Mutating a nanobody against a bacterial DUF433 protein

The target is a bacterial DUF433 domain-containing protein. Its site is mostly helical, with a few loop residues, and mixes aromatic and aliphatic side chains with polar and charged ones.

Target sequence: MSTKVAHPYITSKEDIGGGKPVIVGTRTRVANIVAYYRLGFSPEELAREFPHLTLSQIHDALSYYYEHQRDIDKEIDENSEENIKKLIQK

Starting nanobody (VHH): EVQLLESGGGLVQPGGSLRLSCAASGFSITDGSMYWVRQAPGKGPEWVSTISGGSGSTYYADSVKGRFTISRDNSKNTLYLQMNSLRAEDTAVYYCAKAYEDSDGELIIYRGQGTLVTVSS

Predicted complex (target, then binder):
């Protein structure tokens, strides 16, 4: 039996976060959670950084990340370079 | 412009102490949380400590609790990490870091060049 992987707390809609994956009911991008995760934050430490999210939502974002690593890593890398340039130019 | 400059790293024997500094410019260190992160040779990054913006609440990874103290001097816009009872496993490049979130929800992680701490007998 084929089982689809479900991410009940993740959505990708065109008018939310530029169509990037976010936590349902928020504007918090999966990529933002993963950016901290890649700095070495554990799920419990992420819950402190994102106090509006539950551990279930955080774990769902990380699960989504492992299924979509290439896309999420690309989002983080593109955002970091461009936004650093914007900040420097201020 | 945003700049973070770490200093204070060096070679120290096990059981020794070091104080790391992170001089910030282009923003106030009280505007949001500041972090210490480390990366040991050949390993992924590891979060070490957080100091929250306005309140100054502090948080530590279990591996460093009781040995490391994060602090700041707001008049110098400088973040500190006091490291006591150092162990070989604390050997790493230490970075201070700041996360920015713009109005569109895009997150930017800014960190300095890092300062090397080597704990060796």
């Amino acid at each position: 039996m084929s089982t689809k992987v479900a991410h009940p707390y993740i959505t990708s809609k065109e008018d939310i976060g530029g169509g990037k994956p976010v936590i349902v009911g928020t504007r918090t991008r999966v990529a933002n959670i993963v950016a901290y995760y890649r700095l070495g934050f554990s799920p419990e430490e992420l819950a402190r950084e994102f106090p509006h999210l539950t551990l279930s939502q955080i774990h769902d974002a990380l699960s989504y990340y492992y299924e979509h690593q290439r896309d999420i890593d690309k989002e983080i890398d593109e955002n970091s370079e461009e936004n650093i340039k914007k900040l420097i130019q201020k | 412009e945003v700049q973070l400059l770490e200093s204070g790293g060096g070679l120290v024997q096990p059981g020794g102490s070091l104080r790391l500094s992170c001089a910030a410019s282009g923003f106030s260190i009280t505007d949001g949380s500041m972090y210490w992160v480390r990366q040991a040779p050949g390993k992924g990054p590891e979060w070490v400590s957080t100091i929250s913006g306005g309140s100054g609440s502090t948080y530590y990874a279990d591996s460093v609790k009781g040995r490391f103290t994060i602090s700041r001097d707001n008049s110098k816009n400088t973040l500190y990490l006091q490291m006591n009872s150092l162990r070989a496993e604390d050997t790493a490049v230490y970075y201070c870091a700041k996360a920015y979130e713009d109005s569109d929800g895009e997150l930017i992680i800014y960190r300095g060049q890092g300062t090397l701490v080597t704990v060796s007998s």

Numbering is sequential along each chain and follows no antibody scheme. Structures and outcomes alike are computed rather than measured, with each effect drawn from comparing how the predicted interfaces score.

At the start, the binder's Y35, P45, W47, A99 and I109 cover a patch formed by target A35, Y36, L39, F41, E45 and E49. The binder's CDR3 also hydrogen bonds through its backbone to target N32 and reaches target R29, N83, I84 and L87. Each candidate is made from, and compared with, the best design so far.

T50M, in CDR2, is inferior by the score. The threonine only grazes target F41, and with methionine the binder cannot be placed with confidence. There may be little room for a longer side chain here.

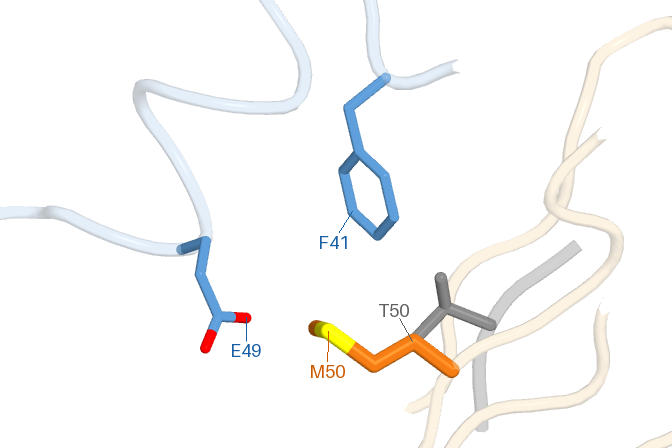
T50M near target F41 and E49, with the old side chain gray, the new one orange and target residues blue. The close-ups each come from a single predicted structure, whose polar contacts are dashed; the text counts only contacts that most of the models share.

E106M, in CDR3, is a predicted gain and is carried forward. The glutamate forms a salt bridge with target R29. Methionine gives that up but stays against R29 and also reaches target A31, E75 and N79. A neutral, flexible chain plausibly fits between the basic R29 and acidic E75 more comfortably than a carboxylate does.

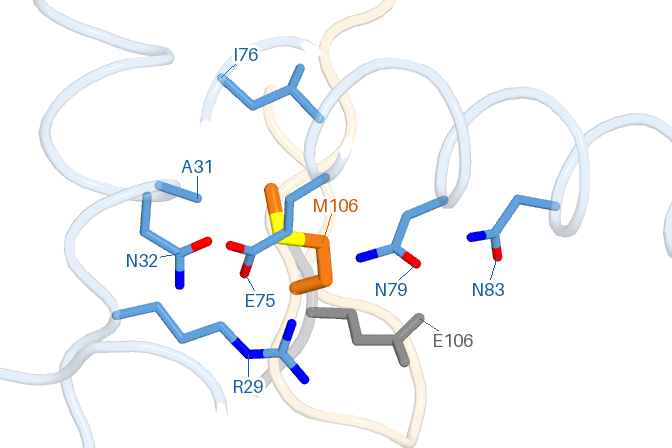
E106M among target R29, A31, E75 and N79.

E101L+D104Q+M106E+Y110N, all in CDR3, is expected to be a much weaker binder. Beforehand, the backbone of D104 hydrogen bonds to target R29, while E101 and Y110 brush target N32 and N83, respectively. The candidate has no reliable pose. Undoing the methionine probably contributes, but the mutations cannot be weighed separately.

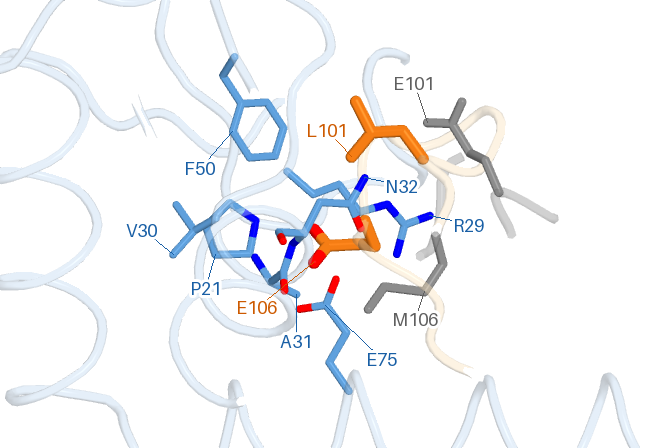
M106E and E101L laid onto the earlier pose, near target R29, N32 and E75.

Y35I, in CDR1, leaves the score about level and is not kept. The tyrosine lies against target Y36, F41 and E49 and hydrogen bonds to Y36 and E49. Isoleucine retains only the packing on the two rings, which suggests that this nonpolar contact matters more than the hydrogen bonds.

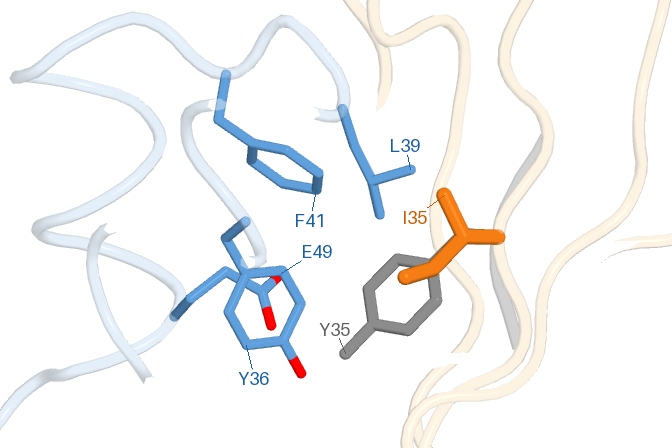
Y35I beside target Y36, L39, F41 and E49.

Y100R, in CDR3, brings a large predicted loss. Although the tyrosine meets target L87 in the starting model, it has no consistent partner in the best design so far, and the arginine variant cannot be confidently placed. The contacts do not explain this result.

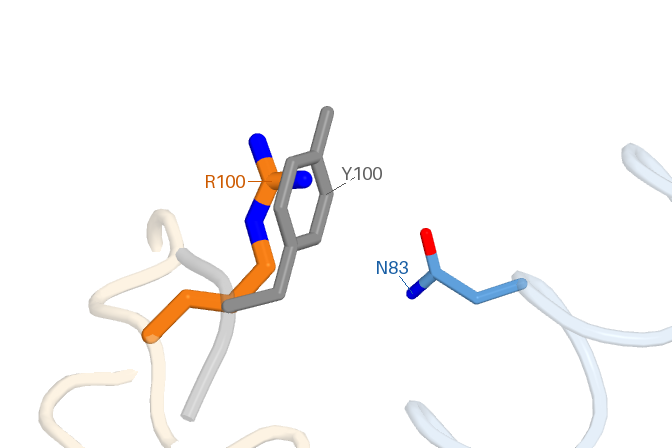
Y100R laid onto the earlier pose, near target N83.

G26V+S28T+D102S+I108Y is superior by the score, and all four mutations join M106 in the best design so far. In CDR1, V26 reaches target I88 where glycine had no stable contact, while position 28 stays unengaged. In CDR3, S102 drops the aspartate's faint contact with target N79. I108 lay against target N79 and N83, whereas Y108 rests on S80 and N83 and hydrogen bonds to N83. A ring with a hydroxyl seems suited to that polar helix surface, though the valine could equally be contributing.

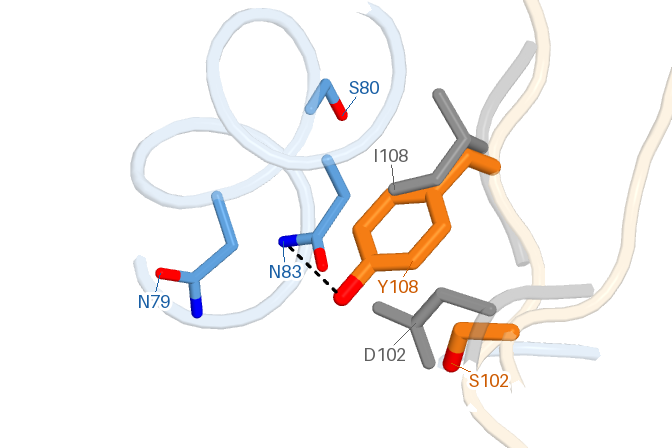
I108Y and D102S with target N79, S80 and N83.

With D104G+Y108Q, the design is far inferior by the score. D104 now holds target R29 through both a salt bridge and a backbone hydrogen bond, and Y108 sits on target S80 and N83. No dependable pose emerges once the charge and ring are removed. Either loss could be responsible, as could the flexibility glycine adds to CDR3.

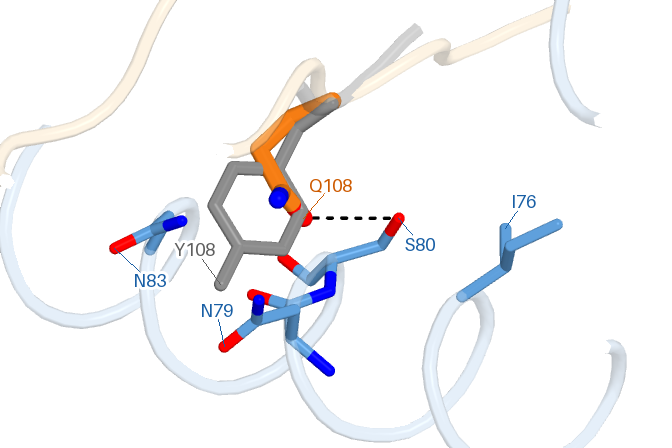
Y108Q near target I76, N79, S80 and N83.

F27W+A99W is expected to bind much more weakly. In CDR1, position 27 trades target L87 for I88. In CDR3, where alanine only skimmed target Y36, W99 presses against target A35, Y36 and L39 and hydrogen bonds to Y36. Meanwhile, binder I109 loses its packing on target Y36, and Y108 its hydrogen bond to target N83. The added bulk may win its contacts by displacing useful neighbors.

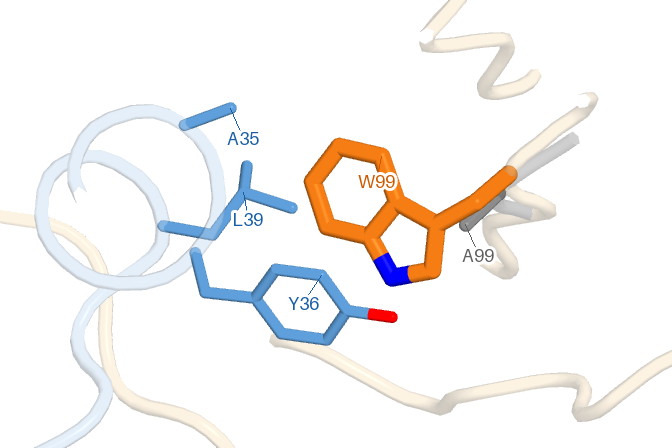
A99W against target A35, Y36 and L39.

A large predicted loss follows from T50F+M106Y. T50 lightly touches target F41 and E49, and M106 lies on target R29 and E75; with rings at both positions, the binder's placement is uncertain. Crowding at position 50 would agree with T50M, but the tyrosine may also fit poorly.

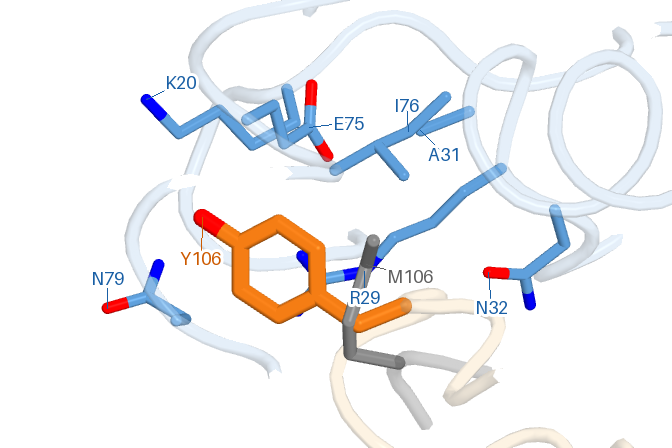
M106Y laid onto the earlier pose, among target R29, A31, E75 and N79.

F27E+Y59R+Y100R+Y108F is far inferior by the score. All four original rings touch the target: F27 at L87, Y59 of CDR2 at R48, Y100 at I84 and L87, and Y108 at S80 and N83. There is no trustworthy new pose. In the old one, the mutations would put charges on a hydrophobic patch, set arginine against arginine and remove the hydroxyl at position 108, any of which might hurt.

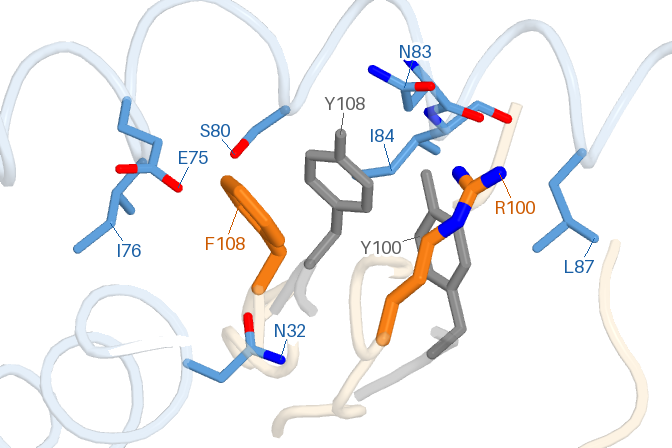
Y100R and Y108F laid onto the earlier pose, near target S80, N83, I84 and L87.

Y100Q+L107I+Y108W+Y110H makes no appreciable difference to the score and is set aside. Q100 loses the tyrosine's packing on target I84 and L87, and H110 keeps only a trace of its predecessor's contact with I84. W108 covers target S80, N83 and now I84, without the hydrogen bond. I107 behaves like leucine, keeping the backbone bond to target N32 and packing on N32 and Y36. Binder A97 and A99 also settle against target L39 and Y36, respectively, so new packing may offset the old.

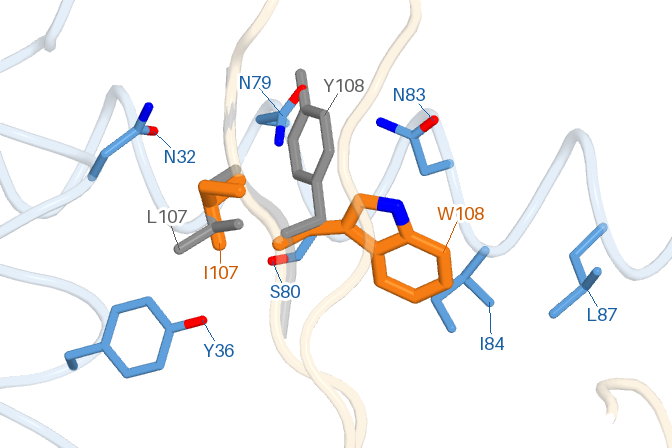
Y108W and L107I with target N32, Y36, S80, N83 and I84.

L107P is expected to be a far weaker binder. Leucine contacts target N32 and Y36 and hydrogen bonds to N32 through its backbone. Proline keeps only the packing on N32, the binder shifts, and Y108 loses its bond to target N83. Proline has no amide hydrogen and restricts the main chain, so, given that isoleucine kept these contacts, the backbone interaction looks like the important feature.

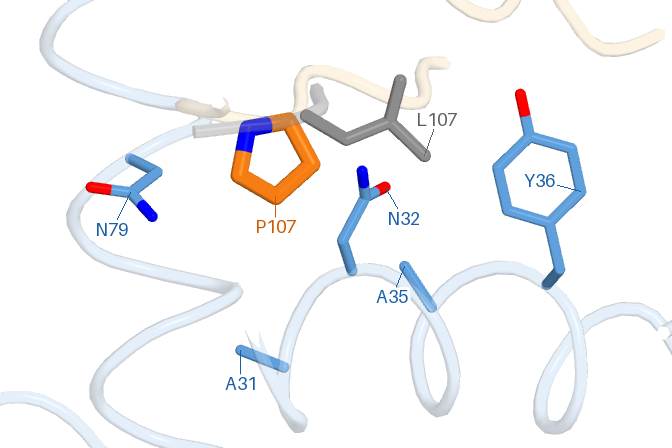
L107P near target A31, N32, A35 and Y36.

T50R gives a predicted loss. Where threonine only grazed target F41 and E49, arginine lies against E49 and forms a salt bridge with it, but binder Y108 no longer hydrogen bonds to target N83. Together with the methionine and phenylalanine candidates, this suggests that a large residue here disturbs the fit even when its charge is complementary.

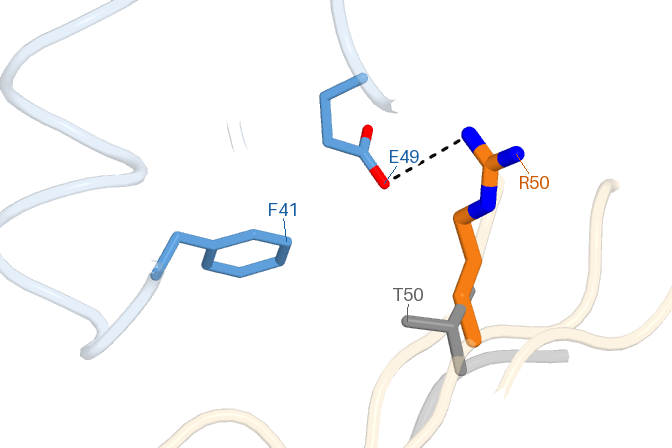
T50R beside target F41 and E49.

I109P, in CDR3, scores about the same and is not adopted. Proline covers target A35, Y36 and L39 just as isoleucine does. Around it, hydrogen bonds form from binder S102 to target N79 and from the L107 backbone to target Y36, and D104 leans on target R29. The bonds from binder Y35 to target Y36 and from G105 to target N32 disappear, as does the packing of V37 on target L39. These exchanges appear to cancel.

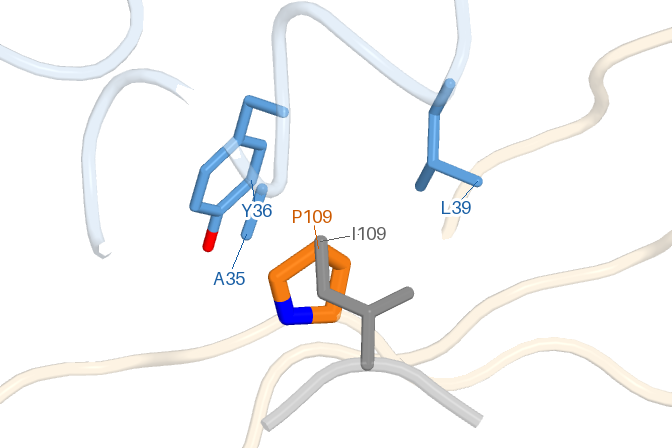
I109P against target A35, Y36 and L39.

For V26G+A99S+Y108G+I109P, the predicted loss is large. G26 lets go of target I88, and G108 scarcely reaches target N83, where tyrosine packed and hydrogen bonded. S99 only brushes target Y36 and E49, while P109 again keeps its patch. The binder moves, separating L107 from target N32 and breaking the bond from Y35 to target Y36. Since I109P alone is neutral, the glycines are plausible causes, though neither is isolated.

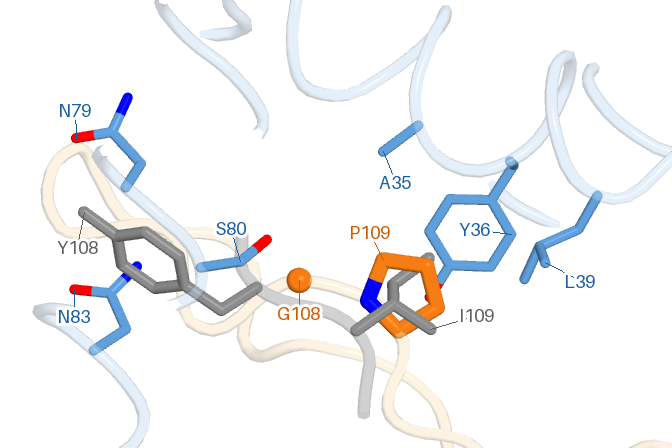
I109P and Y108G with target A35, Y36, L39, S80 and N83.

Y35M+G105T comes out far inferior by the score. M35 lies on target Y36, L39 and F41 but lacks the tyrosine's hydrogen bonds and its contact with target E49. T105, in CDR3, keeps the backbone bond to target N32, touches target R27 and hydrogen bonds to target R29, and the pose changes. Because Y35I loses the same bonds without penalty, a branched residue in place of glycine may be straining the loop, although methionine cannot be cleared.

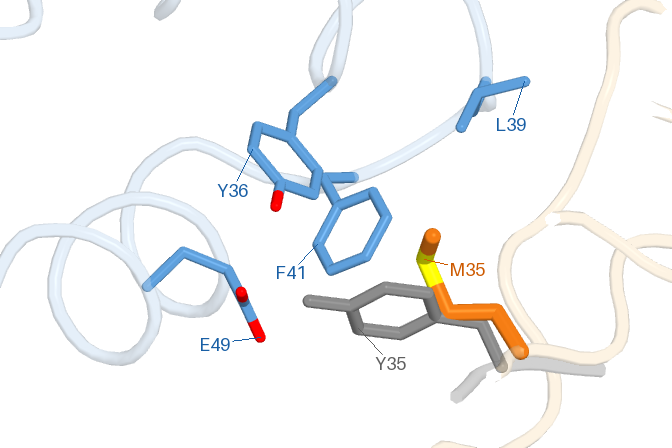
Y35M beside target Y36, L39, F41 and E49.

A99R+M106G is expected to be a stronger binder, and both mutations are kept. In place of alanine's slight contact, R99 hydrogen bonds to target Y36 and to the backbone of target E49, and forms a salt bridge with E49. G106 gives up methionine's packing on target R29 and E75 and merely grazes N32. Binder Q3, L107 and I109 gain contacts with target I84, F50 and F41, respectively. Target Y36 loses its bond from Y35 and its packing with L107, and target N32 its bond from G105. Arginine's reach and charge offer an attractive explanation, but glycine may help the loop adjust.

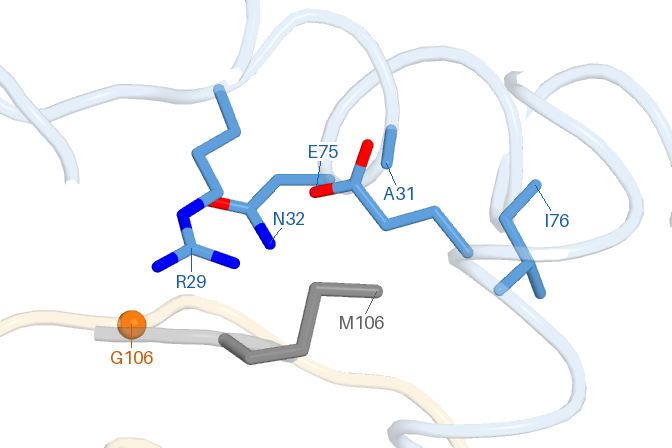
M106G among target R29, A31, N32 and E75.

That candidate is the overall best, differing from the start by G26V+S28T+A99R+D102S+E106G+I108Y. It is far superior to the starting design by the score, and its interface is predicted with moderate confidence.

Final nanobody: EVQLLESGGGLVQPGGSLRLSCAASVFTITDGSMYWVRQAPGKGPEWVSTISGGSGSTYYADSVKGRFTISRDNSKNTLYLQMNSLRAEDTAVYYCAKRYESSDGGLYIYRGQGTLVTVSS

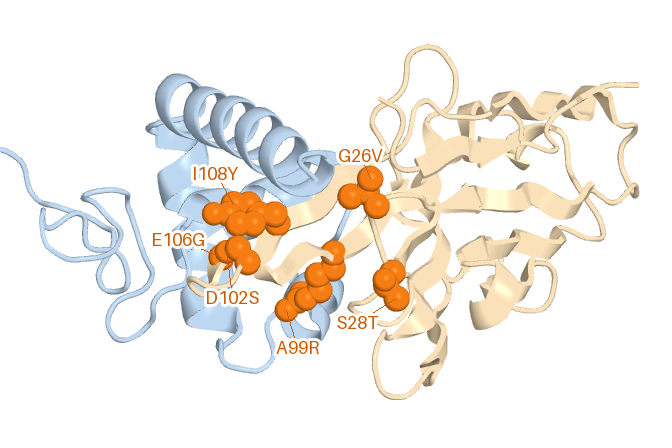
The whole final complex, with the target pale blue, the binder pale orange and side chains that differ from the start as orange spheres.

The predictions favor a binder that covers target A35, Y36, L39 and F41 with nonpolar side chains, supplied here by Y35, I109 and framework P45 and W47. Isoleucine at binder position 35 and proline at 109 are each tolerated. Beside that patch, they favor arginine at 99 reaching target E49, at least when paired with glycine at 106, and an aliphatic residue at 107 whose backbone can bond to target N32. Along the target helix from N79 to L87, they favor aromatic cover from binder positions 27, 100, 108 and 110, with some room to redistribute it.

The predictions argue most directly against large side chains at binder position 50, arginine at 100 and proline at 107. On the less certain evidence of combined mutations, they also disfavor tryptophans at 27 and 99 together, threonine at 105, and glutamine or glycine at 108. A new contact is no assurance of a predicted gain, particularly when the rest of the binder has to move to accommodate it.